Researcher: The target is the StbA protein from Bacillota.

Target sequence: MKLGIDVGYSHTKVFGEGIEFSFKSTIEEGSLDIGNSLVVEFEGKTYTIGEENGLYANEINKMHSINFKVCLYTAIAKAMKNKTTEDIQLVTGLPAQYYQAQKEELIKELQGKKITITLNDSPKRFNITDVIIFPQSAGVLLLNPEKLVGDVCIVDIGGFTVDLSYFNGKKLRKLHTLELGMNILANTLVQKIKAKYEVSYDVLKVDDILDTKEIIKDGNIINIEELIDEVLQAHANLIDNRLKGIPEFNMSKRIYVGGGSLRLAKFINSEIDEDTIFTNAKAYYKIGCEKFEG

Starting minibinder: QSLSERIDDFEEEFAEQADFVEDFLRRRGYTREEVFLGRIPEDDFDELYDELVEELGEEMPGASAAFLLQPFAEVRARLRQ

A model of the two together, with the target as the first chain:
């Protein structure tokens, strides 16, 4: 079984043949039987995976993190569906800043390992026969050359930055980075909620507010979709105004990617890649299909 | 050029540029950890980042340089919050 698995800081994304799912990259010790929970037993410990109150990995210690290993093995066990045994050919990523320092040790930790894990009382055994480690975000540029015909800008709206990648002749020619990530929008929304409704929210709650379009004031649910749309439109305009100052952006076809592009989709007049959430996992799977035998 | 060859060429170029960045930090007395954790003053980070962009762009212009610079840009954005 070939799998592309992107163990991201916030979400673990999994892609393969007939396989496409994600879960939060959080763990808690113990069993939280709250319905659709992912409960795993691994090496004599029980974990609950993917719950909002769980612990995220430390980014620096990703490779040595129990969060990374448990999330990765849970992803494999879930991808096996009803099978109890399987051989796994795995492609996964490391952040670009750690890739060179951690690649070889991570391969040693994963390749040739026989893993026993229990997922929701279902025993799973798998052998990771082959491993490729790839730098995060690089796969899109290498795997979709057909999207890069002519002059093309890929605009990635991320958490902290907007990255404009200019391509000509299917090669990256320039990179521009704007410090206009979704963190700026999140701070603006929290401030406007406080000003209009006199309610304080932590910026960590913004994704939930964007999903529900609701806040709670004095025990009452208030719909704030109009305020949300105002903040989203203003941020999209801010990004667009900065991008229009870049010559390559003005002369090129534009493709928007990243989680921020999905949030801002109503206010983006250019193509958005609908695979944005699974972009890395799909790229890893395609690398596996190219490199692995079978 | 095949996809397999493009993957291999990218990995080689990335490794060479990553070694350049490591040497750049070491020559200036910084560790990767302290830089990426934002444990240096914002003004010192800004100077370091601007110097890195200039030297990397002069020595190793190309696609893989962008991937090495992106994490630094993310740190700078966090520090300015």
């Amino acid at each position: 079984m070939k799998l592309g698995i992107d163990v991201g800081y916030s979400h673990t994304k999994v892609f393969g043949e007939g396989i496409e799912f994600s879960f939060k990259s959080t763990i808690e010790e113990g069993s939280l039987d709250i319905g659709n929970s992912l409960v795993v037993e691994f090496e004599g410990k029980t974990y609950t995976i993917g719950e909002e109150n769980g612990l995220y990995a430390n980014e620096i210690n990703k490779m040595h993190s129990i969060n990374f290993k448990v999330c990765l093995y849970t992803a494999i066990a879930k991808a096996m569906k009803n099978k109890t045994t399987e051989d796994i050919q795995l492609v996964t990523g490391l952040p670009a800043q750690y890739y060179q320092a951690q690649k070889e040790e991570l391969i040693k930790e994963l390749q040739g390992k026989k893993i026993t894990i229990t997922l929701n009382d279902s025993p799973k055994r798998f052998n990771i026969t082959d491993v490729i480690i790839f730098p995060q975000s690089a796969g899109v540029l290498l795997l979709n050359p057909e999207k890069l015909v002519g002059d093309v800008c890929i605009v990635d709206i991320g958490g902290f930055t907007v990255d404009l990648s200019y391509f000509n002749g299917k090669k990256l020619r320039k990179l521009h980075t704007l410090e206009l990530g979704m963190n700026i929008l999140a701070n603006t929304l929290v401030q406007k909620i406080k000003a209009k409704y006199e309610v304080s929210y932590d910026v960590l709650k913004v994704d939930d507010i964007l999903d529900t379009k609701e806040i709670i004031k004095d025990g009452n649910i208030i719909n704030i979709e109009e305020l949300i749309d105002e903040v989203l439109q203003a941020h999209a305009n801010l990004i667009d105004n900065r991008l229009k100052g870049i010559p390559e952006f003005n002369m090129s076809k534009r493709i928007y990617v990243g989680g921020g592009s999905l949030r801002l989709a109503k206010f983006i007049n250019s193509e958005i890649d609908e695979d944005t959430i699974f972009t890395n996992a799909k790229a890893y799977y395609k690398i596996g299909c190219e490199k692995f035998e079978g | 050029q095949s996809l397999s060859e493009r993957i291999d060429d990218f990995e080689e170029e990335f490794a060479e540029q990553a070694d350049f960045v490591e040497d750049f930090l070491r020559r200036r007395g910084y560790t990767r950890e302290e830089v990426f954790l934002g444990r240096i003053p914002e003004d010192d980070f800004d100077e370091l980042y601007d110097e890195l962009v200039e030297e990397l762009g002069e020595e190793m212009p190309g696609a893989s340089a962008a991937f090495l610079l992106q994490p630094f840009a993310e740190v700078r954005a966090r520090l300015r919050q």

Modeller: All structures and outcomes here are computed predictions, plausible but unconfirmed by measurement.

Researcher: The first step is Q70K, in binder helix 4. The glutamine rests against target D163 and hydrogen-bonds to it. What does lysine do?

Modeller: It is predicted to stabilize the complex. K70 forms a salt bridge with target D163, suggesting that a positive charge suits this acidic spot better than a neutral amide. The Q70K design becomes the reference.

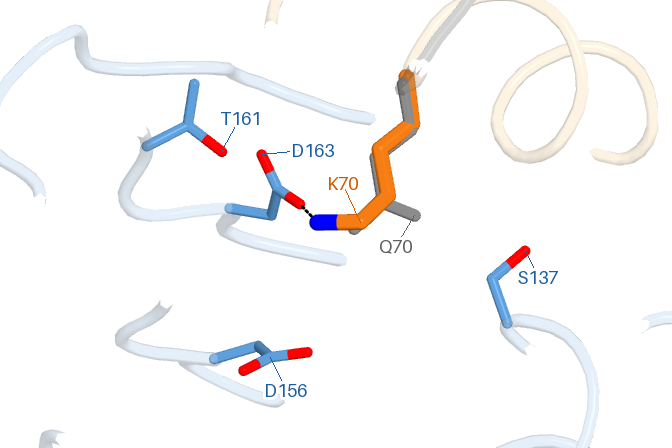
Q70K, with the old side chain in gray, the new one in orange, and target S137, D156, T161 and D163 in blue. Only one of the repeated predictions is pictured each time, with dashes for its possible hydrogen bonds; the discussion ignores those that don't recur across predictions.

Researcher: In helix 1, binder I7 lies against target I287, E290 and K291. How does I7E compare with the reference?

Modeller: Computed binding goes down sharply, and the binder cannot be placed reliably. Glutamate probably spoils a nonpolar contact while bringing negative charge close to target E290. I7 stays.

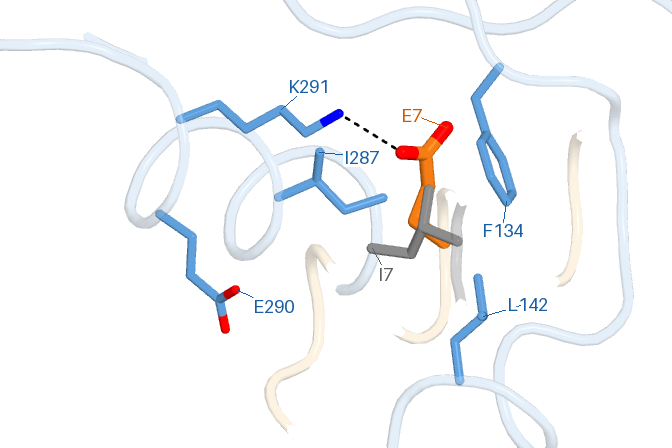
I7E beside target F134, L142, I287, E290 and K291.

Researcher: One turn along, binder F10 contacts target F134 and P135. What about F10L?

Modeller: The modelled interface deteriorates, so F10 is kept. Leucine still reaches target F134 but trades P135 for L141 and L142. Binder I7 and F36 also pick up target L142 and Y98, respectively. Those additions apparently cannot replace the broad aromatic ring.

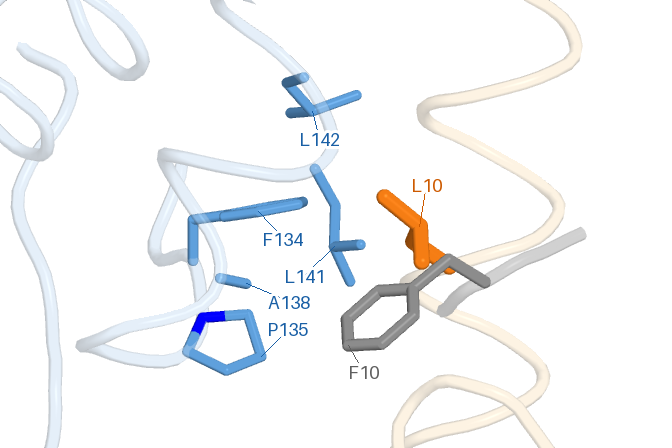
F10L with target F134, P135, L141 and L142.

Researcher: A77F enlarges a helix 4 residue that touches target F160 and E179. What happens?

Modeller: The calculation disfavors it. No dependable pose emerges, so the cause is uncertain, but the ring may be too bulky for the space alanine occupies. The reference keeps A77.

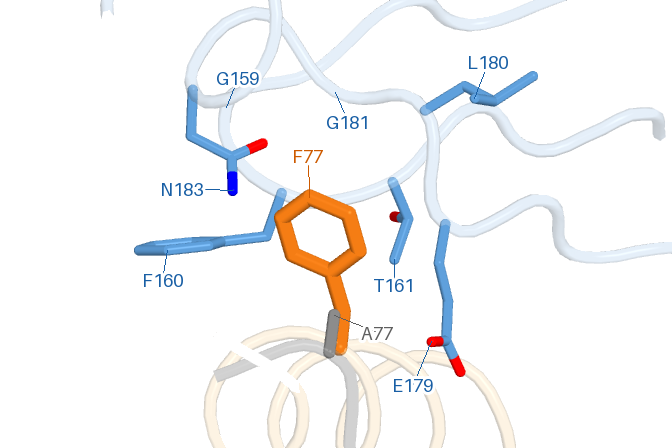
A77F laid onto the reference pose, near target F160, T161 and E179.

Researcher: Back at binder position 70, lysine has its salt bridge to target D163. How does K70N fare?

Modeller: Computed binding goes down. Asparagine only grazes target D163, and binder R32 moves its packing from target Y98 to Q97. As with glutamine, the likely shortfall is in charge and reach, so lysine remains.

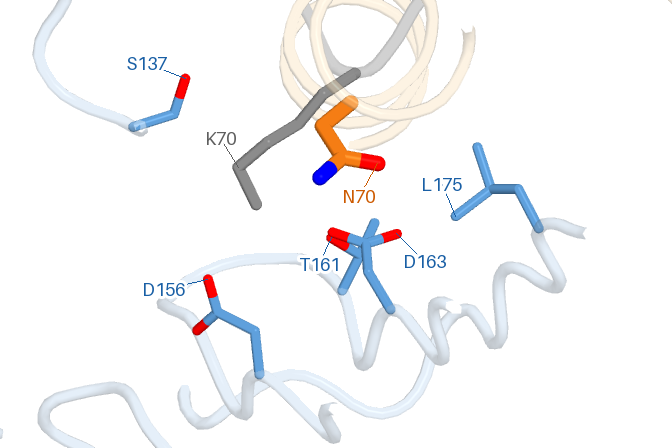
K70N among target D156, T161, D163 and L175.

Researcher: Binder A15, in helix 1, makes only glancing contact with target Q100. What is the prediction for A15P?

Modeller: It is predicted to destabilize the complex severely, leaving no well-defined binding arrangement. Proline lacks the backbone NH needed for helical hydrogen bonding, so it probably distorts helix 1. The mutation is dropped.

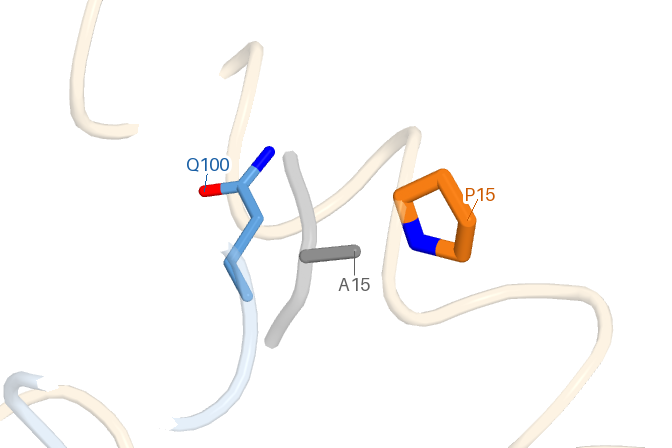
A15P next to target Q100.

Researcher: F10S puts serine in place of the binder ring that meets target F134 and P135. What follows?

Modeller: The modelled interface deteriorates badly, and the binder's position becomes uncertain. Small, polar serine fares worse than leucine did, which suggests that this site needs a large hydrophobic surface. F10 stays.

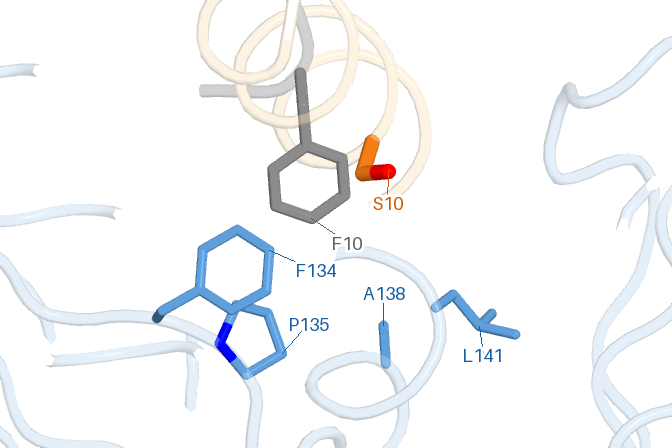
F10S with target F134, P135, A138 and L141.

Researcher: And A15L, at the binder alanine that just brushes target Q100?

Modeller: Computed binding is about the same. Leucine contacts target Y99 and Q100, and binder D19 gains a hydrogen bond to that glutamine. Meanwhile, binder E11, A73 and A77 lose their packing against target F134, T177 and E179, respectively. Gains and losses may cancel, and the reference keeps alanine. Tolerance of leucine also points to backbone geometry as proline's problem.

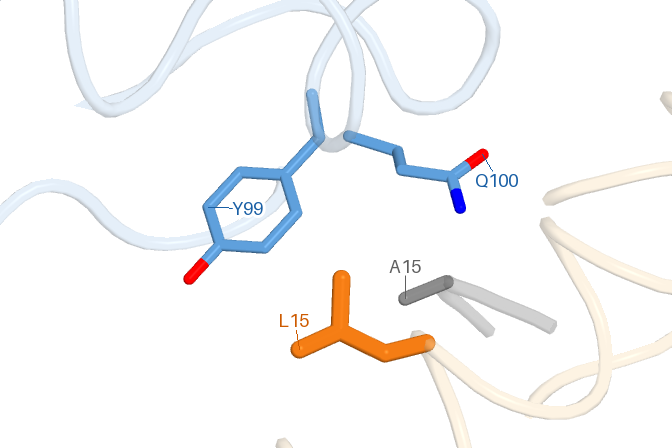
A15L beside target Y99 and Q100.

Researcher: In helix 2, binder F36 leans on target Q97. What does F36Q do?

Modeller: It is strongly disfavored by the calculation, which finds no trustworthy pose. That contact alone hardly explains so large an effect, though the ring might also support the binder's own fold. F36 is retained.

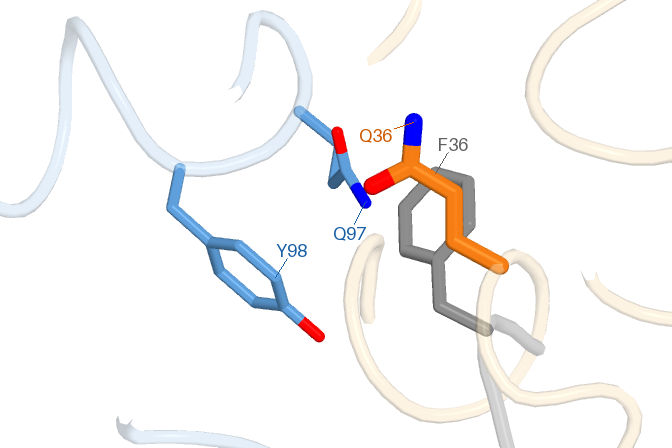
F36Q superimposed on the reference pose, with target Q97 and Y98.

Researcher: Binder Y49, in helix 3, has no consistent contact with the target. How about Y49F?

Modeller: The modelled interface is neither clearly better nor worse. Phenylalanine makes no lasting contact either, although binder Q81 gains a hydrogen bond to target N183. The hydroxyl seems to matter little, and the reference is unchanged.

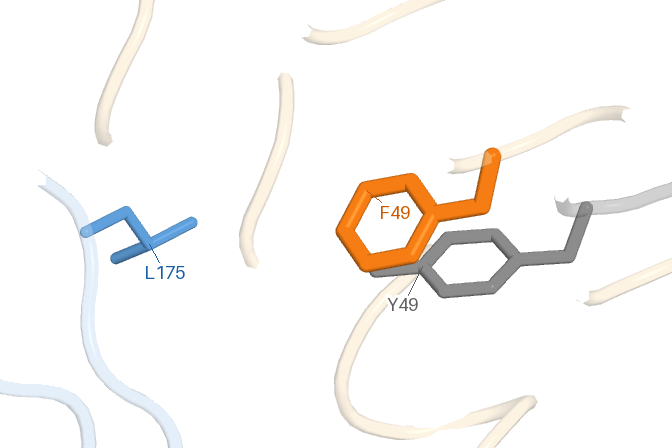
Y49F shown with target L175.

Researcher: In helix 1, binder D8 forms a salt bridge with target K291. What comes of D8A?

Modeller: Computed binding goes down, so D8 stays. The pose is too uncertain to read contacts from, but alanine cannot pair with lysine's charge, which is a plausible cause.

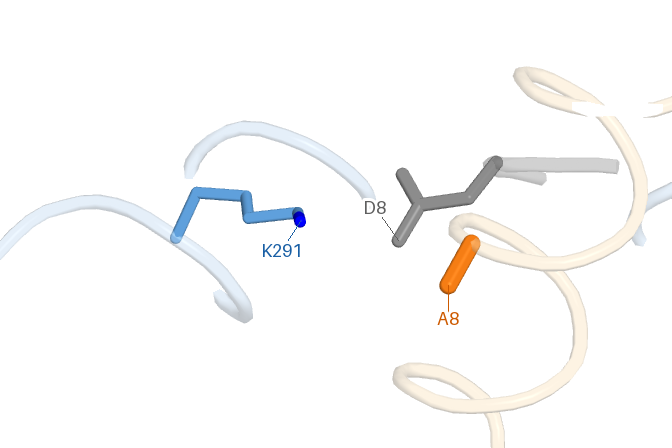
D8A near target K291.

Researcher: Further along that helix, binder F14 sits against target A96, Y99 and P135. How does F14L compare?

Modeller: It is predicted to destabilize the complex greatly, with no reliable placement of the binder. Hydrophobicity alone appears insufficient here, and the ring's size and flat shape may be needed to span these residues. F14 is kept.

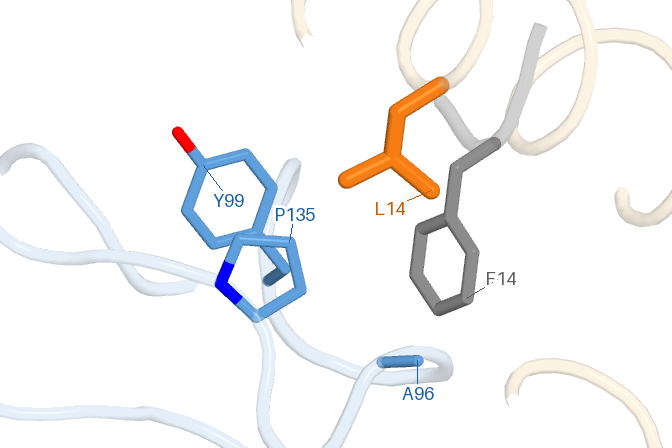
F14L with target A96, Y99 and P135.

Researcher: Binder E11, also in helix 1, hydrogen-bonds to target Y99, forms a salt bridge with K103 and touches F134. What about E11L?

Modeller: The modelled interface improves. Leucine gives up the polar interactions and settles against target F134 and P135. Covering this nonpolar patch is probably worth more than glutamate's bonds, which must compete with water. The reference is now Q70K/E11L.

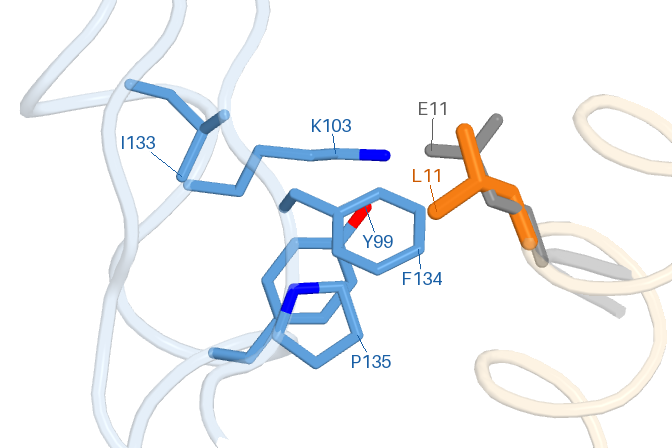
E11L among target Y99, K103, F134 and P135.

Researcher: In that reference, binder F14 still contacts target A96, Y99 and P135. What does F14E give?

Modeller: Computed binding goes down steeply, and the bound arrangement is unresolved. The mutation removes the ring and would set a charge against a largely nonpolar surface, both probably costly. Phenylalanine remains.

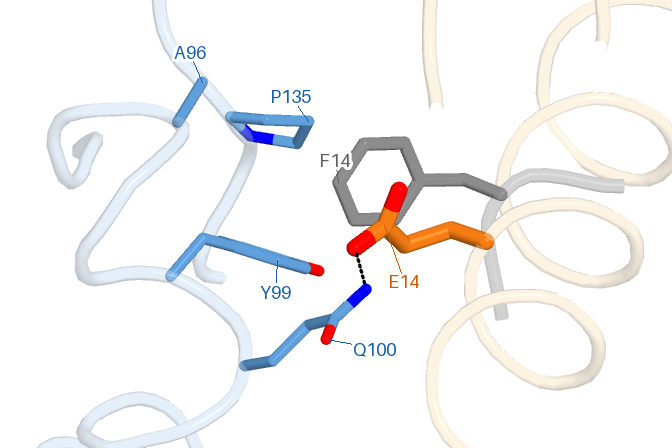
F14E beside target A96, Y99, Q100 and P135.

Researcher: The next step is G57I, in binder helix 3, where glycine makes no persistent target contact. What is the result?

Modeller: The calculation strongly favors it. Isoleucine packs against target L172 and R173, and the pose shifts. Binder P61 now meets target K171, binder F10 reaches target A138, and binder S4 gains a backbone hydrogen bond to target E290. The side chain probably supplies an extra hydrophobic anchor, though the repositioning may contribute too. G57I joins the reference.

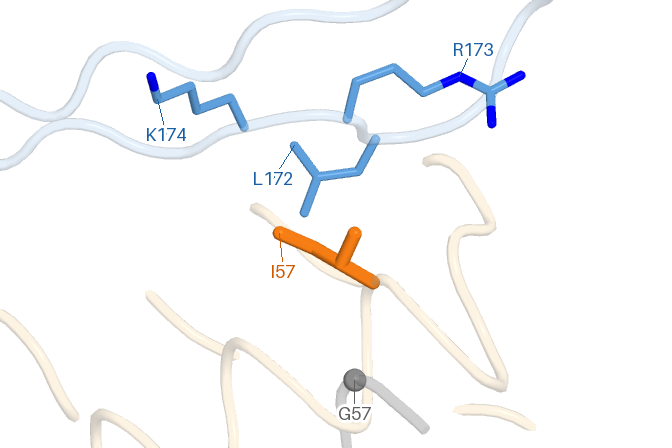
G57I with target L172, R173 and K174.

Researcher: D8W replaces the binder aspartate that pairs with target K291. How does tryptophan fare?

Modeller: The modelled interface deteriorates markedly, so D8 is retained. Tryptophan finds no stable partner on the target. Binder L3 also loses target K286, binder S4 loses its backbone hydrogen bond to target K291, and binder K70 loses a salt bridge that the reference makes with target D156. Together with D8A, this suggests that the charge pair helps seat helix 1, with tryptophan's bulk perhaps adding disruption.

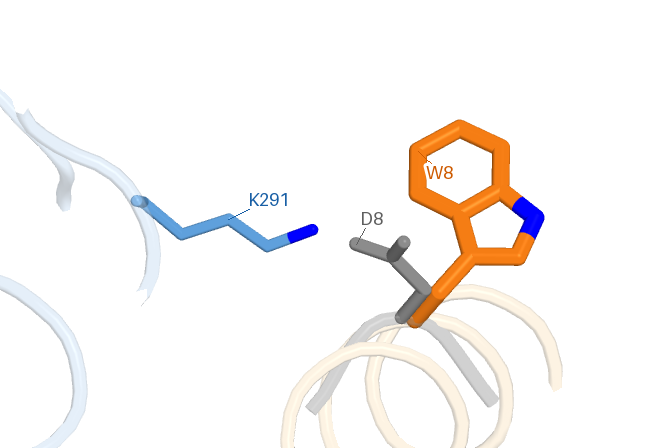
D8W next to target K291.

Researcher: Which design is best overall?

Modeller: Q70K/E11L/G57I, whose computed binding is far above the starting design's and whose interface is predicted with confidence.

Final sequence: QSLSERIDDFLEEFAEQADFVEDFLRRRGYTREEVFLGRIPEDDFDELYDELVEELIEEMPGASAAFLLKPFAEVRARLRQ

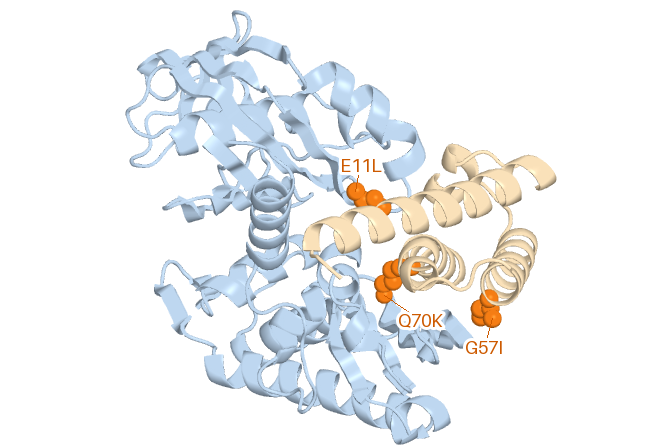
The whole final complex, with the target in pale blue, the binder in pale orange and the Q70K/E11L/G57I side chains as orange spheres.

Researcher: What does this target want from a binder?

Modeller: The predictions favor a hydrophobic face on helix 1. That means isoleucine at binder position 7 against target I287, with phenylalanines at 10 and 14 and leucine at 11 covering the patch around target F134 and P135. They also favor binder F36 against target Q97, and a nonpolar side chain at binder position 57 against target L172 and R173.

Charge is favored at particular sites: binder D8 opposite target K291, and binder K70 reaching target D156 and D163. A salt bridge is not always worth keeping, however, as E11L suggests.

The calculations argue against shrinking the phenylalanines at binder positions 10 and 14, putting polar residues at 7, 10, 14 or 36, and removing the charges at 8 or 70. They also disfavor proline at 15, within helix 1, and a bulky ring at 77, where alanine fits against target F160 and E179.